Mutating a nanobody against a bacterial DUF1883 domain-containing protein

The surface this nanobody covered on its target, a bacterial DUF1883 domain-containing protein, was an exposed beta strand and the loops around it. The strand offered backbone groups for hydrogen bonding, along with histidine, arginine, tyrosine and valine side chains to pack against. Every structure and binding effect described here was computed, not measured.

Target sequence: MDFKHYDLGTVAGGSVVEVTLSGSAANVRLMDRSNLDGFSAGRGHRYVGGLAKRSPVRLEVPRSGPWHVTIDMDGLSGTVRSGVRVIRN

Starting nanobody: QVQLVESGGGLVQAGGSLRLSCAASGSTLSIIRWGWYRQAPGKQRELVAAITSSGTTTYGDFVKGRFTISRGNAKNTVYLQMNSLSVEDTAVYYCAADVKVGRPFSESYWGQGTQVTVSS

Predicted starting complex, target first:
Amino acid sequence: MDFKHYDLGTVAGGSVVEVTLSGSAANVRLMDRSNLDGFSAGRGHRYVGGLAKRSPVRLEVPRSGPWHVTIDMDGLSGTVRSGVRVIRN
Amino acid sequence: QVQLVESGGGLVQAGGSLRLSCAASGSTLSIIRWGWYRQAPGKQRELVAAITSSGTTTYGDFVKGRFTISRGNAKNTVYLQMNSLSVEDTAVYYCAADVKVGRPFSESYWGQGTQVTVSS
Repeated sequence: MDFKHYDLGTVAGGSVVEVTLSGSAANVRLMDRSNLDGFSAGRGHRYVGGLAKRSPVRLEVPRSGPWHVTIDMDGLSGTVRSGVRVIRN
Repeated sequence: QVQLVESGGGLVQAGGSLRLSCAASGSTLSIIRWGWYRQAPGKQRELVAAITSSGTTTYGDFVKGRFTISRGNAKNTVYLQMNSLSVEDTAVYYCAADVKVGRPFSESYWGQGTQVTVSS
């Protein structure tokens, strides 16, 4: 599965991850490492987010630790450009 | 949690038809997207068909109208009707579902897969 990956490093719980999208809708997922590994391997995984039809997408980090954002177009059409930043706790 | 079990795979001649079923157990009312993926040896897993809780369907481009996804009356089973099969459709077919599991989380579940082999 093709996807864009942003490694956010260690992020404090309660922080907001802001994802900007331009173009079409996209699937946006915030995951820890074990769930990212499941996602990339085509296995079960738990995530925050989902189908995003509007920009920006704001996702709250559930707990402190290393976090990742993925963006993909599975089940969707068009093209999307993305940016990600972590904004305060 | 949701468990997914595929059935209906097997060997079929080119031009033939096959109907796959995926039964879900557990909290099926929370399924927001349900569908089928396939993976041939040495290839990436690709979307075949998906249906949302609102009934919206999507298909992979290679389907070209040959396959139809539907959800059973009890809403705990999803079907894939596959017609006009060719050898390029040979793959393991996986059932997958996205489920709301408690705010803010969702979870993707996958079945173990069912082999479809199309002989020429």

Numbering is sequential along each chain, not an antibody scheme. In the starting model, CDR3 residues S106 and S108 made backbone hydrogen bonds with target Y47 and H45, while the nanobody's framework residues Y37, R45 and W110 met the neighbouring loops.

The first variant was P104L, at a CDR3 proline that rested on target V48. Its affinity was estimated to be higher than that of the starting nanobody. The leucine lay against target E60 and P62, binder R103 gained a salt bridge to E60, and binder F105 picked up target Y47. A longer side chain and a freer backbone probably let the loop settle differently. This became the working design.

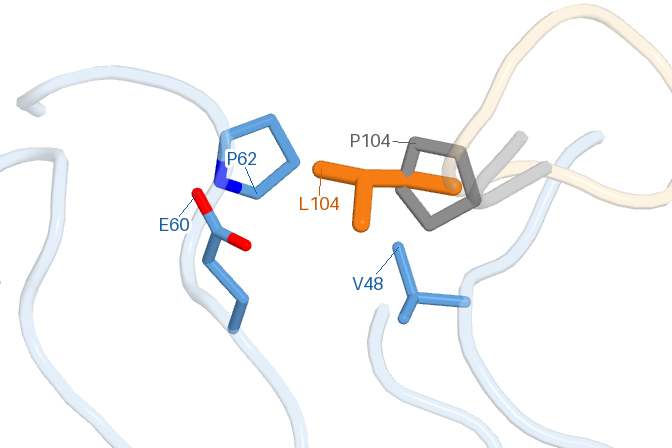
P104L beside target V48, E60 and P62, with the old side chain in gray, the new one in orange and target residues in blue. Only one of the repeated predictions is pictured each time, with dashes for its possible hydrogen bonds; only those that persist from model to model count as bonds in the text.

T58S changed a CDR2 threonine that had no lasting contact with the target. With serine swapped in, the nanobody was predicted to bind much like the working design. The serine made no stable contact either, which likely explains the result, and T58 stayed.

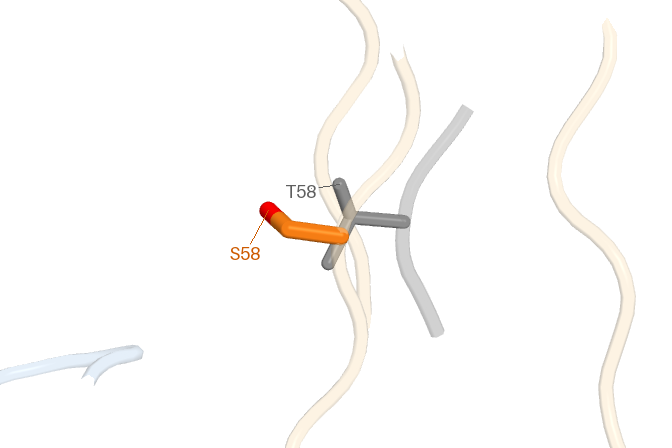
T58S, with no target residue near enough to draw.

V101E replaced a CDR3 valine that only grazed target R46. Checked in silico, it looked like a wash. The glutamate formed a salt bridge with R46, but the cost of pulling water away from both charges may have cancelled the benefit. It was not kept.

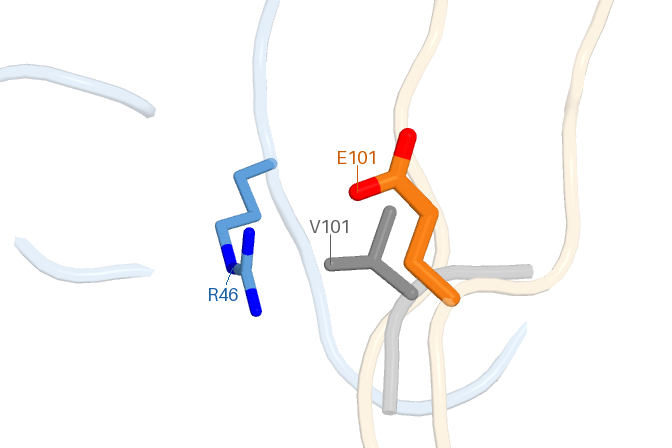
V101E beside target R46.

S108K altered the CDR3 serine that paired with the backbone of target H45 and leaned against that residue. Following this mutation, the target was expected to be bound better than by the working design. Lysine kept the same contacts, so they did not explain the gain, though its long hydrocarbon stem may have covered the histidine better. K108 was carried forward.

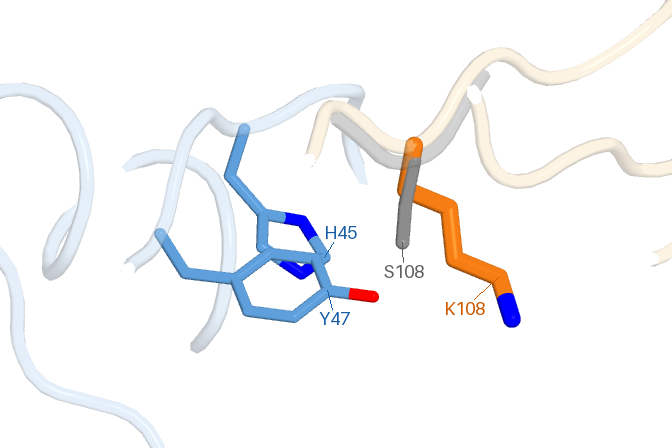
S108K with target H45 and Y47.

F105Y added a hydroxyl to the CDR3 ring nestled among target R46, Y47, V48 and P62. Predicted affinity came back about level. Tyrosine touched the same residues, suggesting that the ring was what mattered. Binder Q44 also gained a hydrogen bond to the backbone of target M1, without evident benefit. F105 remained.

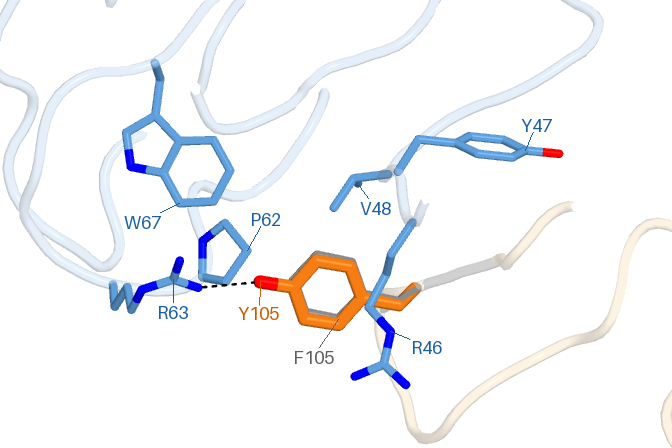
F105Y among target R46, Y47, V48, P62, R63 and W67.

R103Y replaced the CDR3 arginine that formed the salt bridge with target E60. The mutation left computed affinity roughly intact. Tyrosine only brushed E60, so the bridge probably contributed little on balance. The working design kept R103.

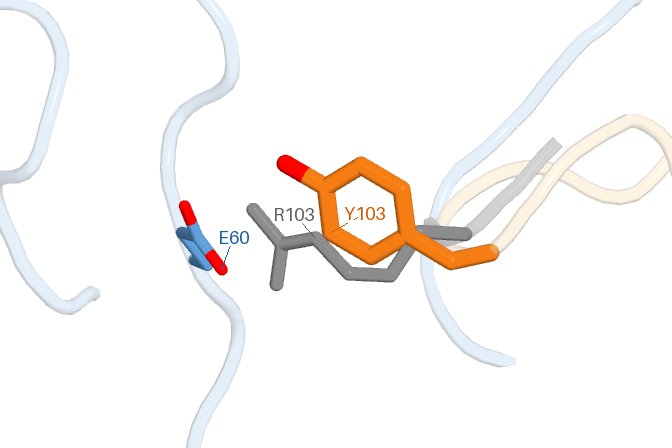
R103Y next to target E60.

E107H changed a CDR3 glutamate that lay against target R46 and paired with its charge. This variant's affinity was estimated to be close to the working design's. Histidine hydrogen-bonded to R46 and contacted both it and target H45, plausibly making up for the lost salt bridge. E107 stayed.

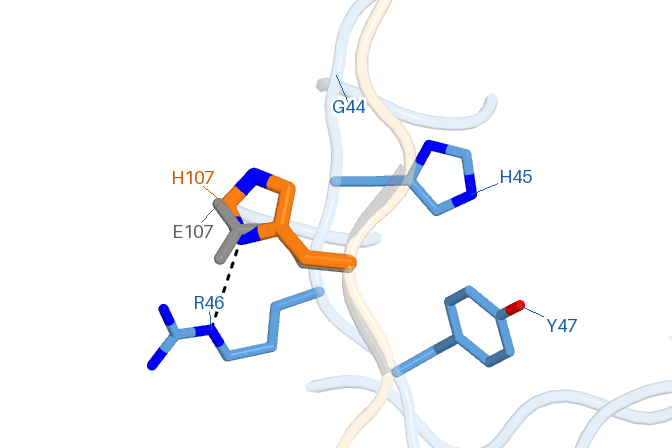
E107H with target G44, H45, R46 and Y47.

K108E reversed the charge of the lysine sitting against target H45. With glutamate swapped in, the nanobody ended up a weaker predicted binder, and K108 was retained. The backbone hydrogen bond and packing both survived, leaving the loss unexplained by contacts. Simple charge matching was no help either, since nearby target R29 might have been expected to favor an acid.

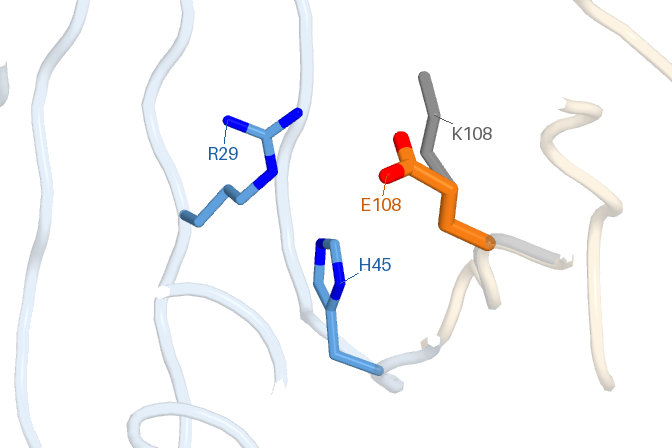
K108E near target R29 and H45.

D98M replaced a CDR3 aspartate that hydrogen-bonded to target Y47 in the working design. In silico, it looked like a downgrade. Methionine lost that bond and hardly reached the tyrosine, so a useful polar contact had apparently been traded for very little packing. It was dropped.

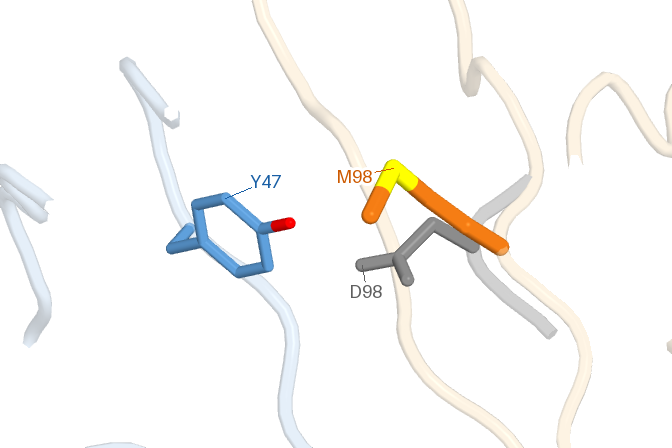
D98M beside target Y47.

D98F put an aromatic ring in place of the same aspartate, the hydrogen-bond partner of target Y47. After this mutation, the target was expected to be bound far worse than by the working design. Phenylalanine also just skimmed Y47, and its rigid bulk may have been harder to accommodate than flexible methionine. D98 stayed.

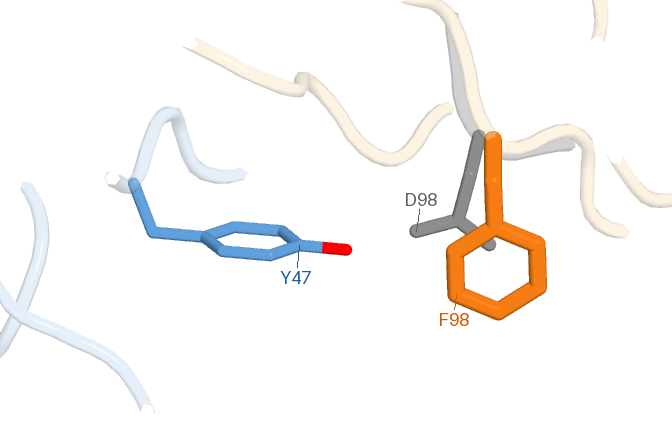
D98F beside target Y47.

L104I exchanged the CDR3 leucine lying on target E60 and P62 for its isomer. The affinity prediction was essentially flat. Isoleucine held both contacts and added target V48, suggesting that either branching pattern could fill the space. Leucine was kept.

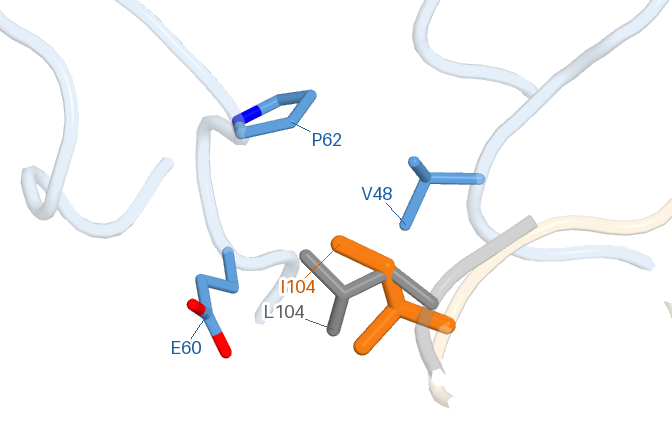
L104I with target V48, E60 and P62.

S106L enlarged the CDR3 serine that rested on target Y47 and bonded to its backbone. The mutation made little difference to modelled affinity and was not adopted. Leucine preserved both interactions, and binder R45 came to rest on target G42. This position probably worked mainly through its backbone.

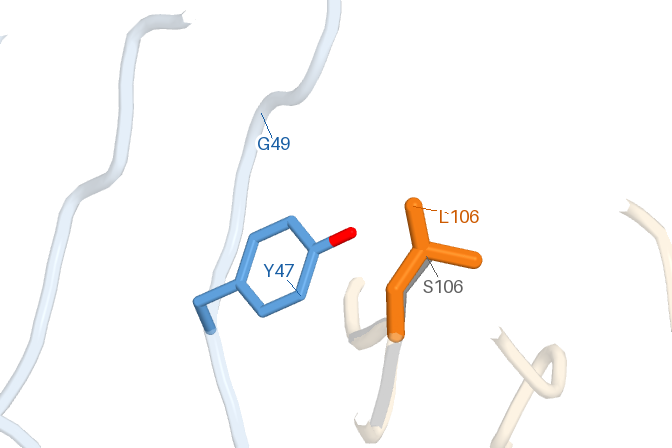
S106L with target Y47 and G49.

L104A trimmed the leucine covering target E60 and P62 to a methyl group. Affinity was estimated to be lower than that of the working design. Alanine made only glancing contact with target Y47 and V48, and the salt bridge from binder R103 to E60 disappeared. Since R103Y had given up that bridge at no clear cost, lost packing was the likelier cause. L104 stayed.

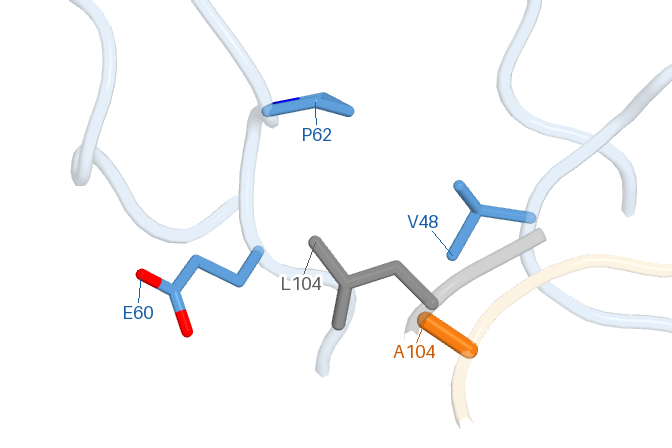
L104A with target V48, E60 and P62.

V101L lengthened the CDR3 valine, which by then sat against target R46. Swapping in leucine gave a stronger predicted binder. Its partner was still R46, so the contacts offered no clear reason, but it may have fitted the arginine's hydrocarbon stem more closely than valine or charged glutamate did. L101 joined the working design.

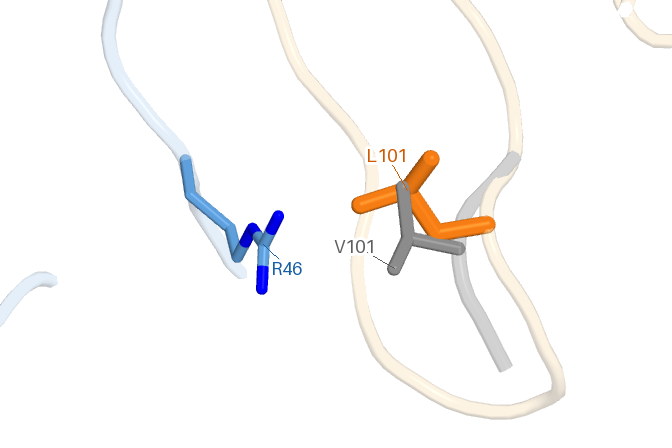
V101L beside target R46.

F105Y was tried again with L101 present, the phenylalanine still touching target R46, Y47, V48 and P62. Computed affinity registered no real change. Tyrosine reproduced those contacts, its hydroxyl apparently adding nothing, and F105 was retained.

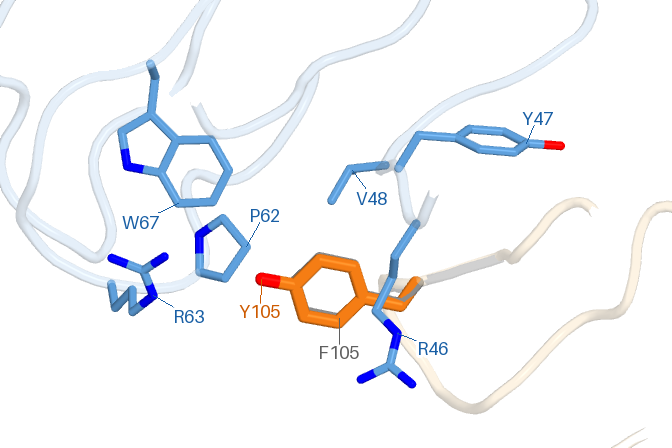
F105Y surrounded by target R46, Y47, V48, P62, R63 and W67.

R33K shortened a CDR1 arginine that only just reached target G75. With this mutation, the target was expected to be bound better than by the working design. Lysine had no persistent target contact, although binder R45 gained packing against target G42. That packing had also appeared with S106L without an improvement, so the contacts did not account for the result. K33 was kept.

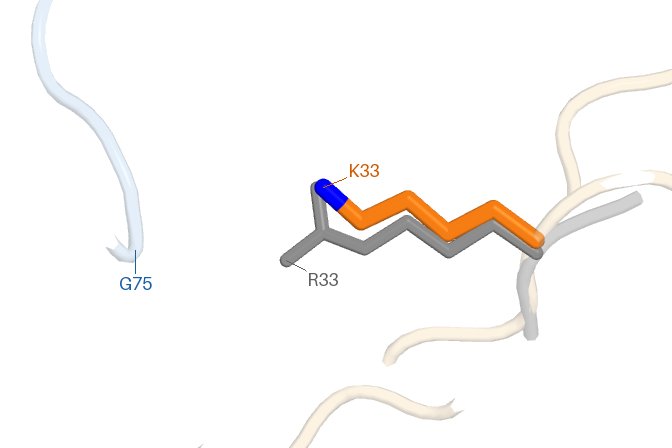
R33K near target G75.

The best design overall carried R33K/V101L/P104L/S108K. It was predicted to bind far better than the starting nanobody, and its interface was modelled with confidence.

Final nanobody: QVQLVESGGGLVQAGGSLRLSCAASGSTLSIIKWGWYRQAPGKQRELVAAITSSGTTTYGDFVKGRFTISRGNAKNTVYLQMNSLSVEDTAVYYCAADVKLGRLFSEKYWGQGTQVTVSS

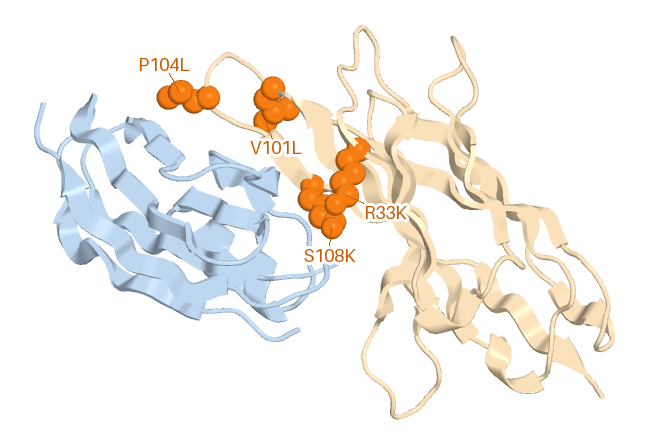
The final complex, with the target in pale blue, the nanobody in pale orange and side chains that differ from the start as orange spheres.

For this target, the predictions favored a CDR3 laid along the target's H45 to V48 strand, paired through the backbones of binder positions 106 and 108. Framework Y37, R45 and W110 flanked it on target D74, G42 and R43, though none was mutated. On the nanobody, the preferred side chains were a hydrogen-bonding aspartate at 98 for target Y47, leucine at 101 against target R46, and leucine or isoleucine at 104 over target E60 and P62. Either phenylalanine or tyrosine served at binder 105, and lysine was favored at 108 and 33 for less clear reasons. Individual salt bridges seemed to matter little. The choices to avoid, by these predictions, were alanine or proline at 104, glutamate or serine at 108, and a large hydrophobic residue at 98, especially phenylalanine.